Design review of a minibinder against a MazG domain protein

The target is the NTP pyrophosphohydrolase MazG putative catalytic core domain-containing protein from Nostocales.

Target sequence: MSPIEILREFNSCYQKIQAIAQDENWLLLIANKKIDPEAATHLGDVLHYLAEAMGCVEEIVEVKFNQESKS

Starting binder sequence: SIPLSAADRAAVENIQKAIMQLFDEQLKKLEGDDEKLGILFRFMREFRRLAREADGDNVDEILKKLDKIYNEVAAL

This is the structural model for those sequences.
Amino acid sequence: MSPIEILREFNSCYQKIQAIAQDENWLLLIANKKIDPEAATHLGDVLHYLAEAMGCVEEIVEVKFNQESKS
Amino acid sequence: SIPLSAADRAAVENIQKAIMQLFDEQLKKLEGDDEKLGILFRFMREFRRLAREADGDNVDEILKKLDKIYNEVAAL
């Protein structure tokens, strides 16, 4: 995969995980204590670190733009 | 910092969802356009920073900035 394709795949993963975090049944599992309440924290951490990884890829692509534009 | 109200949290989440969908569209559209991709990535970093900093004291200002970022990214 190219760096752009990697970003698109990361973004797709982010959106899917975000949809799960907002899902009514997921929220009921947390609210009714049917799952360890730390699970909500773990899902938030997954989204946070996924966004960090996306930023790193963006920076690598941007550095390459700058290297190629120098003459 | 003061936590976001339920209504303000929903507003931030809605604009985040819209910007992430727009990001996918713009990655496809701008493929091969290095200058505009660089601009796109700088806007996305600012968006992520603003979304992280949002709280009950600053949310109205943050939402205005996020709306501006959405429009700037859409115009690329």

All structures and binding outcomes here come from computation, not measurement.

Mutant 1. The binder's second helix takes L37→F and R48→Q. In the starting design, L37 rests against target I4, while R48 lies on target M54 and forms a salt bridge with target E58. Consider this pair, which is predicted to worsen binding greatly. The mutant cannot be placed reliably on the target. Losing the salt bridge is a plausible cause, but the bulkier ring at 37 may also contribute. The starting design remains the running best.

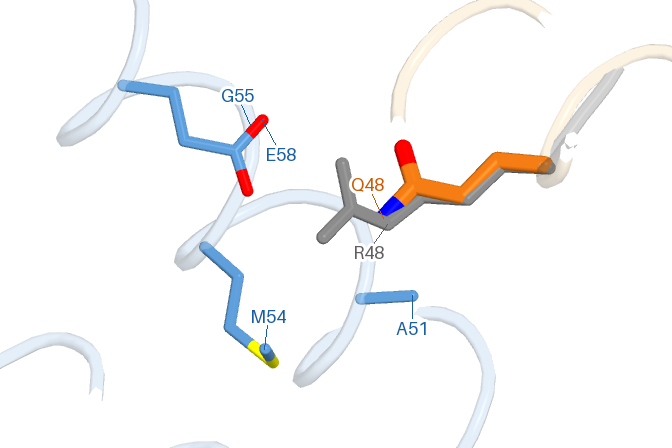
R48→Q is laid onto the earlier pose, with the old side chain gray, the new one orange, and target A51, M54, G55 and E58 blue. Only one of the repeated predictions is pictured each time, with dashes for its possible hydrogen bonds; the text follows the consensus of the predictions, so the two can differ.

Mutant 2. Q16→E, in the binder's first helix, comes with R48→A. Q16 only grazes target Q18, whereas R48 engages target M54 and E58. For this pair, the computed consequence is that binding worsens sharply. No dependable pose emerges, and neither mutation is kept. Alanine lacks arginine's reach and charge, and both mutations make the binder more negative against a glutamate-rich surface, so either or both could be responsible.

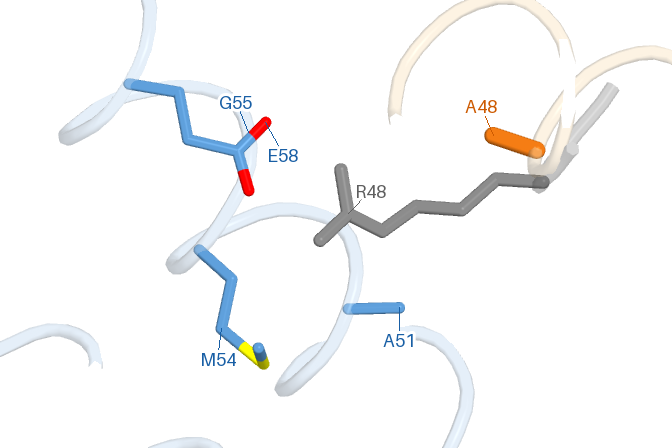
R48→A is laid onto the earlier pose beside target A51, M54, G55 and E58.

Mutant 3. F41→K replaces a ring on the binder's second helix that sits against target L7, E58 and V61. The predicted effect on binding is strongly negative. The mutant has no trustworthy pose and is set aside. Although lysine might pair with a nearby glutamate, target L7 and V61 probably need a broad nonpolar partner, and burying a charge against them would be costly.

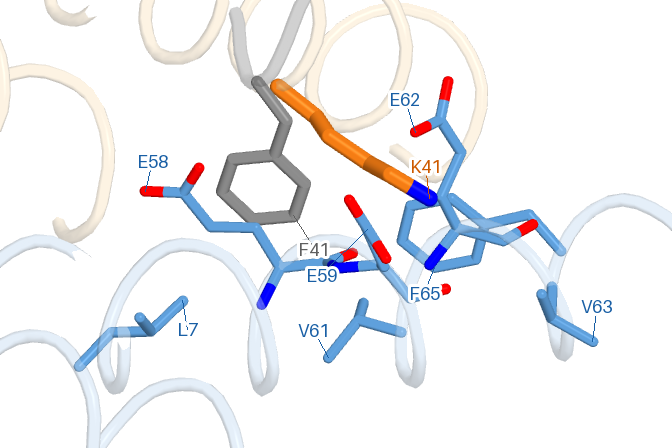
F41→K is laid onto the earlier pose among target residues including L7, E58, V61 and E62.

Mutant 4. F23→K changes a ring on the binder's first helix that contacts target N11 and M54. Consider this mutation, which is expected to weaken binding. The pose is too uncertain to assign new contacts, and F23 stays. A flexible, charged chain likely fills the space beside these target residues less well than an aromatic ring.

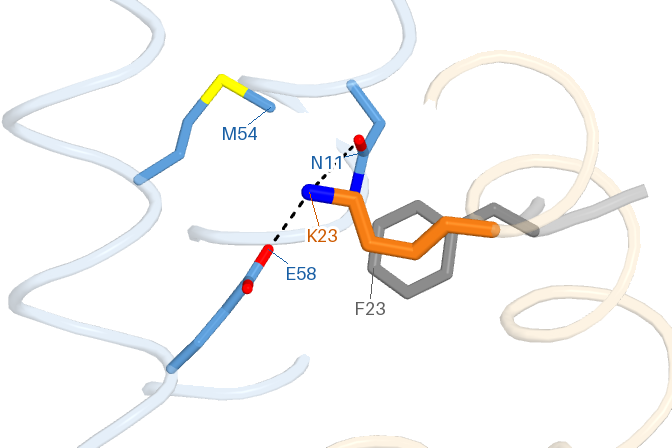
F23→K is shown with target N11, M54 and E58.

Mutant 5. G38→I adds a side chain where the binder's second helix only brushes target E62 and F65. The modelled consequence is that binding improves. I38 settles against target F65. Elsewhere, binder Q16 gains a hydrogen bond to target Q22, and binder E31 and F41 reach target I4 and E62, respectively. Binder F23 loses its contacts with target N11 and M54, and binder R52 its salt bridge to target E52. Isoleucine probably fills a gap beside the target's aromatic ring, and it may also steady the helix relative to glycine. G38→I enters the running best.

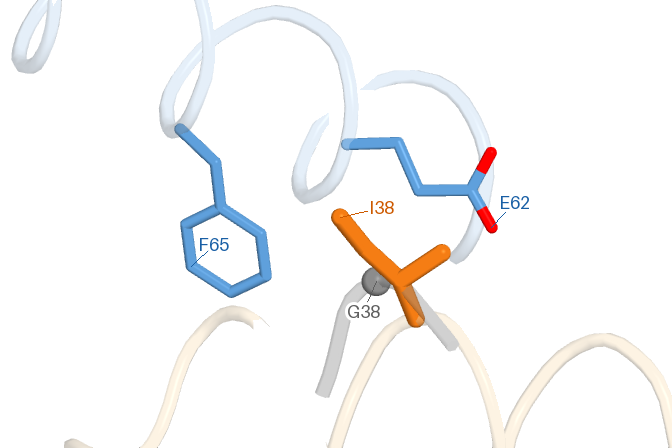
G38→I is shown with target E62 and F65.

Mutant 6. M20→A shortens a residue on the binder's first helix that lies across target Y14, Q15 and Q18 and has a backbone hydrogen bond with target N11. The computed effect on binding is negative, by a wide margin. A20 keeps only the contact with target Q15, and the binder shifts. Binder R42 gains a salt bridge to target E62, but binder D24 loses its bridge to target R8, and binder L27 and E31 part from target L7 and I4. Methionine's bulk seems to help hold this design in position. The running best is unchanged.

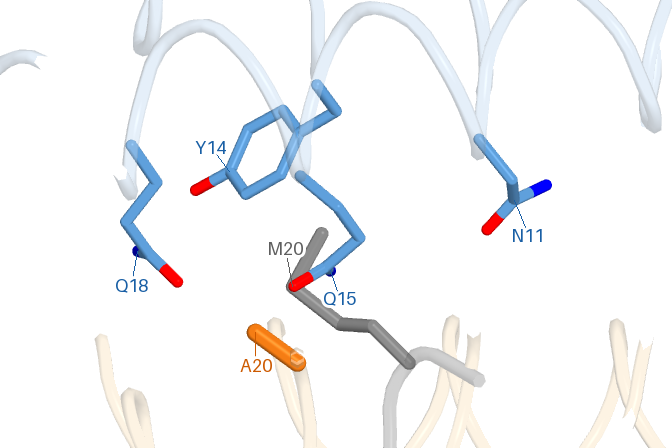
M20→A is shown with target N11, Y14, Q15 and Q18.

Mutant 7. M20→A is now combined with D34→K. Binder M20 touches target N11, Y14, Q15 and Q18, while D34, on the binder's second helix, leans on target F65 close to the like charge of target E68. Consider this combination, which is predicted to improve binding. K34 keeps the F65 contact and forms a salt bridge with E68, and A20 retains the backbone hydrogen bond to target N11 and the contact with target Q15. Only D34→K separates this mutant from the previous one, so turning repulsion into attraction likely outweighs the loss of methionine. Both mutations are carried forward, though nothing shows that the alanine itself helps.

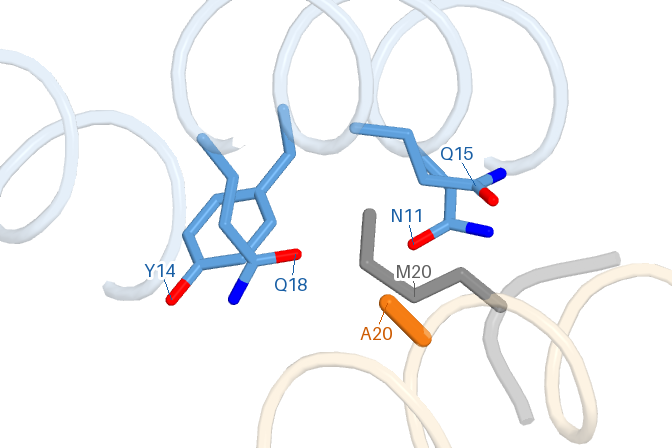
M20→A appears beside target N11, Y14, Q15 and Q18.

Mutant 8. Q16→H alters a binder residue that, in the running best, lies just within reach of target Y14 and Q18. Here the predicted consequence is that binding holds about level. H16 rests against Y14 and hydrogen bonds to it. These added contacts bring no clear gain, perhaps because they only replace interactions with water. The running best keeps Q16.

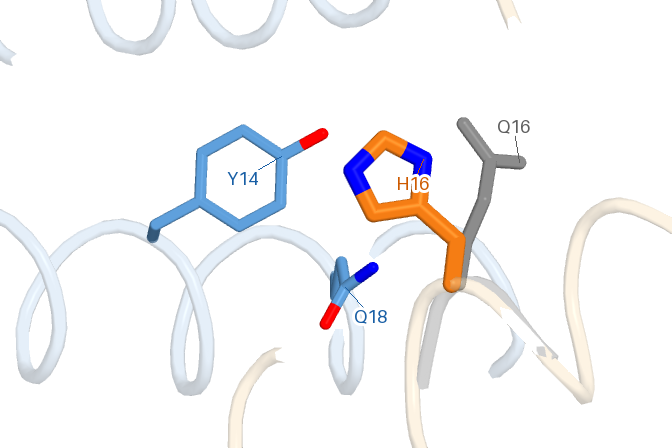
Q16→H is shown with target Y14 and Q18.

Mutant 9. R48→P removes the binder arginine that lies on target M54 and pairs with target E58, this time with no accompanying mutation. The effect on modelled binding is severely negative. No reliable pose is found, and R48 stays. Proline cannot form the salt bridge, but it also lacks the backbone amide hydrogen that a helix needs, so the result may reflect a distorted second helix as well as lost contacts.

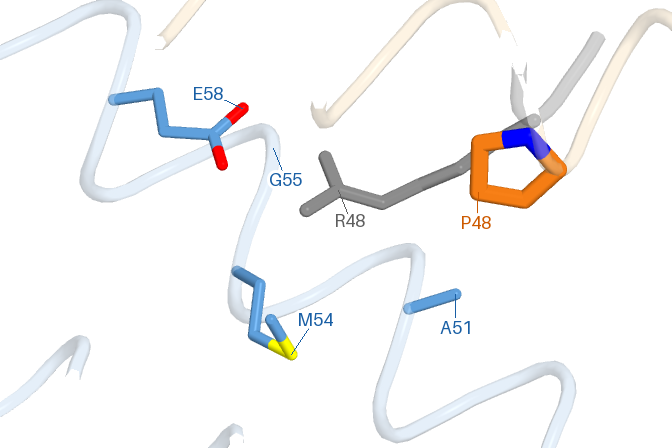
R48→P is laid onto the earlier pose beside target A51, M54, G55 and E58.

Mutant 10. M44→R puts a positive charge on the binder's second helix, where methionine makes only glancing contact with target E58. Consider this mutation, which is computed to worsen binding. R44 hydrogen bonds to the backbone of target A51, lies against target M54 and E58, and forms a salt bridge with E58. However, binder R48 loses its own bridge to that glutamate. The two arginines appear to compete for one partner, so the new contacts may come at the expense of a more useful one. M44 is retained.

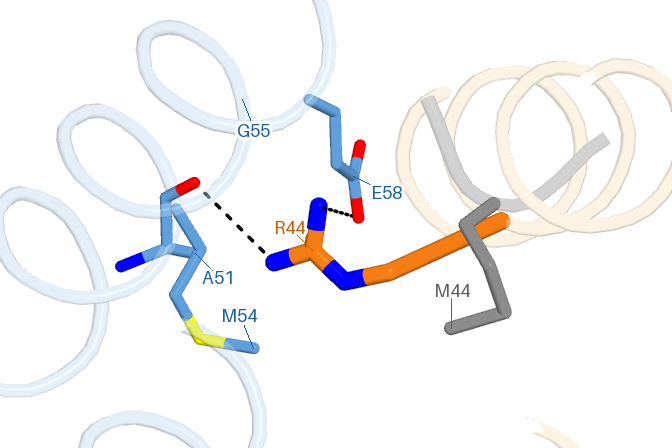
M44→R is shown with target A51, M54, G55 and E58.

Mutant 11. L37→E and R48→W are made together. In the running best, binder L37 touches target F65, and binder R48 meets target M54 and E58. For this pair, the expected consequence is much weaker binding. The mutant's placement is too uncertain to interpret, and both mutations are dropped. Glutamate is probably a poor neighbor for the F65 ring, and tryptophan cannot supply a salt bridge, but their shares of the loss cannot be separated.

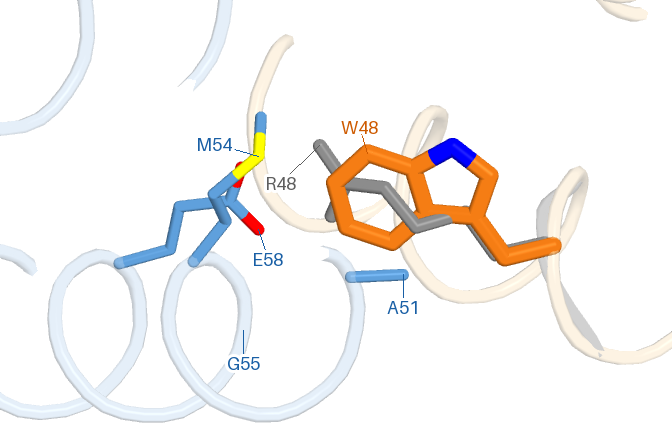
R48→W is laid onto the earlier pose beside target A51, M54, G55 and E58.

Mutant 12. Q21→M swaps a polar side chain for a nonpolar one on the binder's first helix, where Q21 skims target Q15. The predicted effect on binding is roughly neutral. M21 makes the same marginal contact, which suggests that this position is too peripheral for the change in chemistry to matter much. The mutation is not kept.

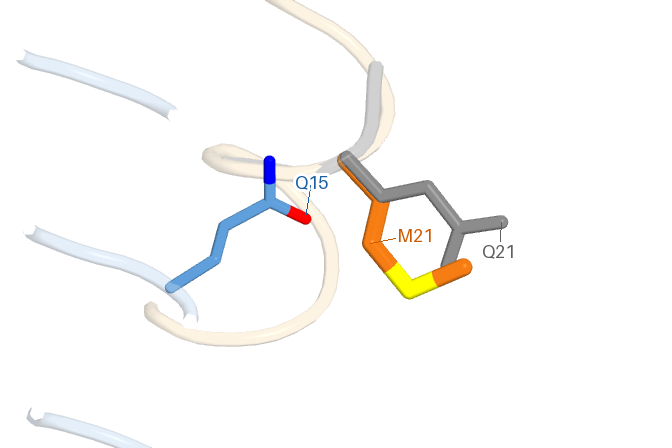
Q21→M is shown with target Q15.

Mutant 13. F23→Y adds a hydroxyl to the binder ring that, in the running best, rests on target N11. Consider this mutation, which is predicted to strengthen binding. Y23 preserves that contact and hydrogen bonds to target E58, while binder Q16 gains a backbone hydrogen bond with target Q18. Unlike lysine at this position, tyrosine keeps the aromatic shape, and its rigid ring probably holds the polar tip where the glutamate can accept a bond. F23→Y joins the running best.

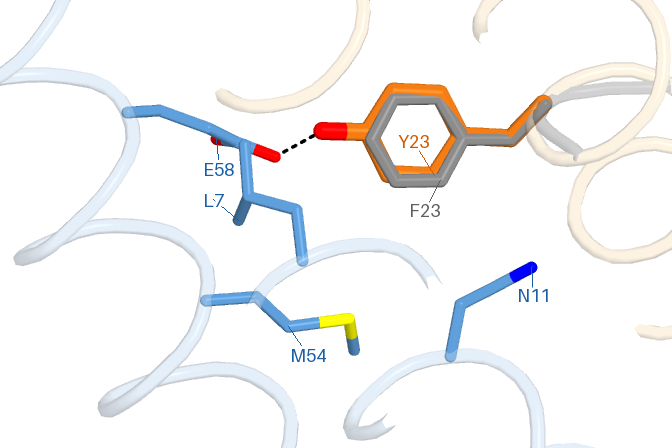
F23→Y is shown with target L7, N11, M54 and E58.

Mutant 14. Q16→L places a nonpolar side chain on the binder residue that now has a backbone hydrogen bond with target Q18. The computed consequence is that binding stays about the same. L16 makes the same bond, as is reasonable for an interaction that runs through the main chain and presumably asks little of the side chain. Q16 remains in the running best.

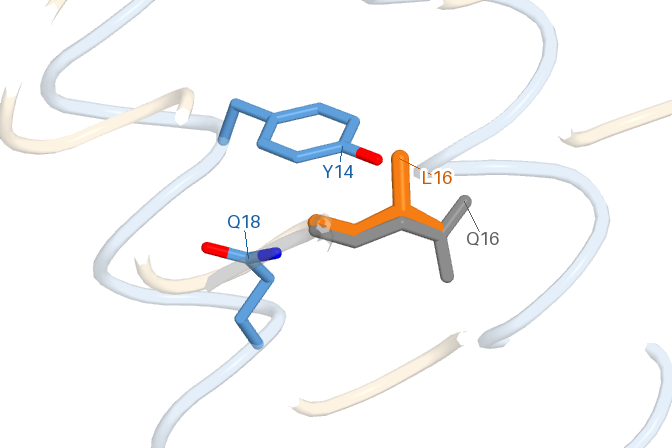
Q16→L is shown with target Y14 and Q18.

Mutant 15. L27→W enlarges a residue on the binder's first helix that nestles against target L7 and R8. The expected effect on binding is negative. W27 spreads over target I4, L7, R8 and N11, and binder K17 and Y23 gain contacts with target Q22 and M54. Binder A20 gains a backbone hydrogen bond with target Q15 but no longer packs against it, and the backbone bonds from binder A20 to target N11 and binder Q16 to target Q18 disappear. The large ring seems to disturb the seating of the first helix, so L27 stays.

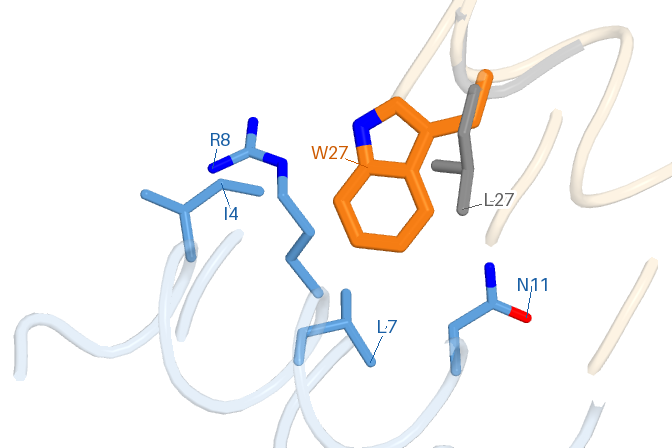
L27→W is shown with target I4, L7, R8 and N11, with the old binder laid onto the new pose.

Mutant 16. D24→L removes the carboxylate on the binder's first helix that forms a salt bridge with target R8. Consider this mutation, which is modelled as worsening binding. L24 still touches R8 but cannot pair with its charge. Binder K28 loses its like-charge contact with R8, binder Y23 and R48 gain contact with target M54, and R48 leaves target A51. The new packing apparently does not repay the lost salt bridge, and D24 is retained.

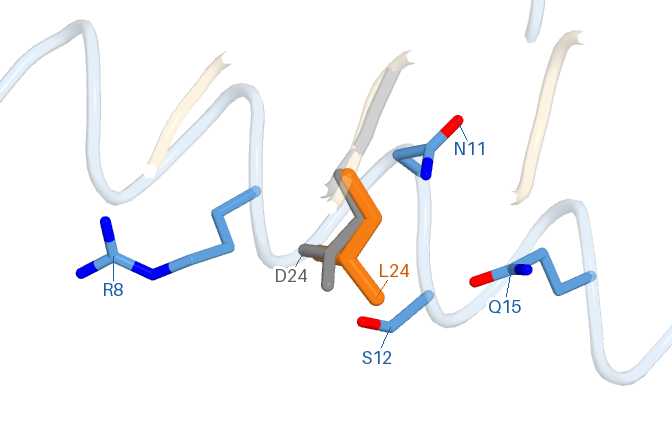
D24→L is shown with target R8, N11, S12 and Q15.

Mutant 17. Q16→V puts a short, branched side chain where the binder has its backbone hydrogen bond with target Q18. The predicted consequence is that binding changes little. V16 gives up that bond and rests on target Y14, while binder R48 picks up target M54. As with histidine and leucine, the position seems to tolerate different contacts at little cost. The running best is unchanged.

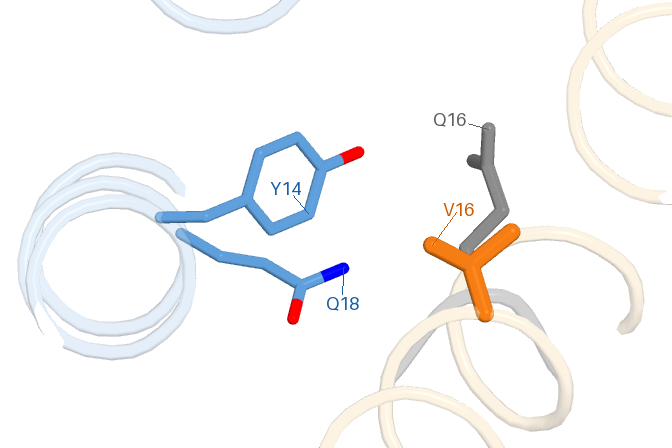
Q16→V is shown with target Y14 and Q18.

Mutant 18. A20→S and L27→Q make the binder's first helix more polar. A20 touches target Y14 and Q15 and has a backbone hydrogen bond with target N11, while L27 sits against target L7 and R8. The computed effect on binding is strongly negative. S20 hydrogen bonds to target Q15 and Q27 to target R8, and the binder moves. Binder E13 and Q16 reach target Q22, and binder Y23 trades its bond to target E58 for one to the backbone of target R8. Binder D24 loses its salt bridge to target R8, and binder Q16 its bond to target Q18. The polar pair likely favors a poorer alignment, though neither mutation can be singled out. Neither is kept.

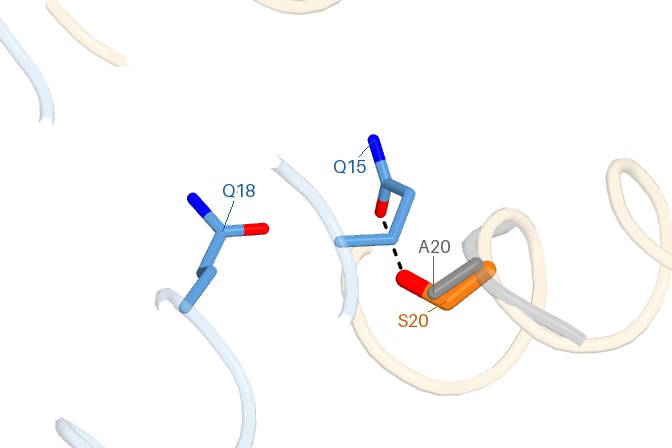
A20→S is shown with target Q15 and Q18, with the old binder laid onto the new pose.

The best design overall is mutant 13, which carries M20→A, F23→Y, D34→K and G38→I and is predicted to bind far better than the starting design.

Final binder sequence: SIPLSAADRAAVENIQKAIAQLYDEQLKKLEGDKEKLIILFRFMREFRRLAREADGDNVDEILKKLDKIYNEVAAL

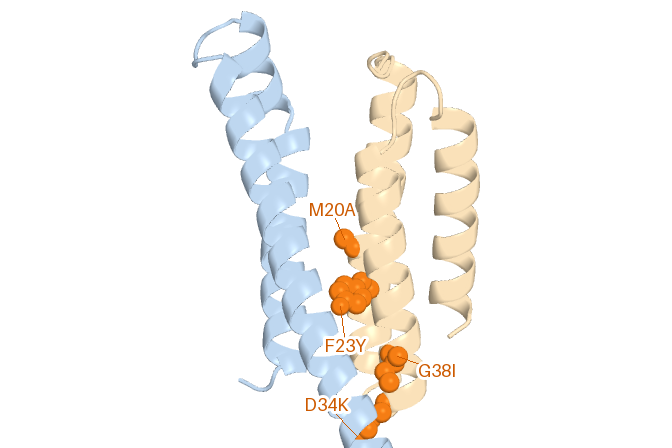
The final complex is shown with the target pale blue, the binder pale orange, and the side chains that differ from the start as orange spheres.

The predictions favor a binder that combines nonpolar packing with well-placed opposite charges. On its second helix, they favor an aromatic F41 against target L7 and V61, and a nonpolar I38 beside L37 on target F65. Positive side chains meet the target's glutamates: binder K34 pairs with E68, R42 and R45 with E62, R48 with E58, and R52 with E52. R42, R45 and R52 are never varied, so their value is inferred from contacts alone. Every mutant lacking R48 fares far worse, although each also carries a proline or a second mutation.

On the binder's first helix, the predictions favor Y23 reaching target E58, an acidic D24 facing target R8, and a medium-sized nonpolar L27 on target L7 and R8. Alanine at binder position 20 is acceptable alongside K34 but costly without it, while positions 16 and 21 tolerate the substitutions tried. The predictions argue against lysine at 23 or 41, an acid at 34, tryptophan at 27, polar residues at both 20 and 27, proline at 48, and an arginine at 44 that may compete with R48.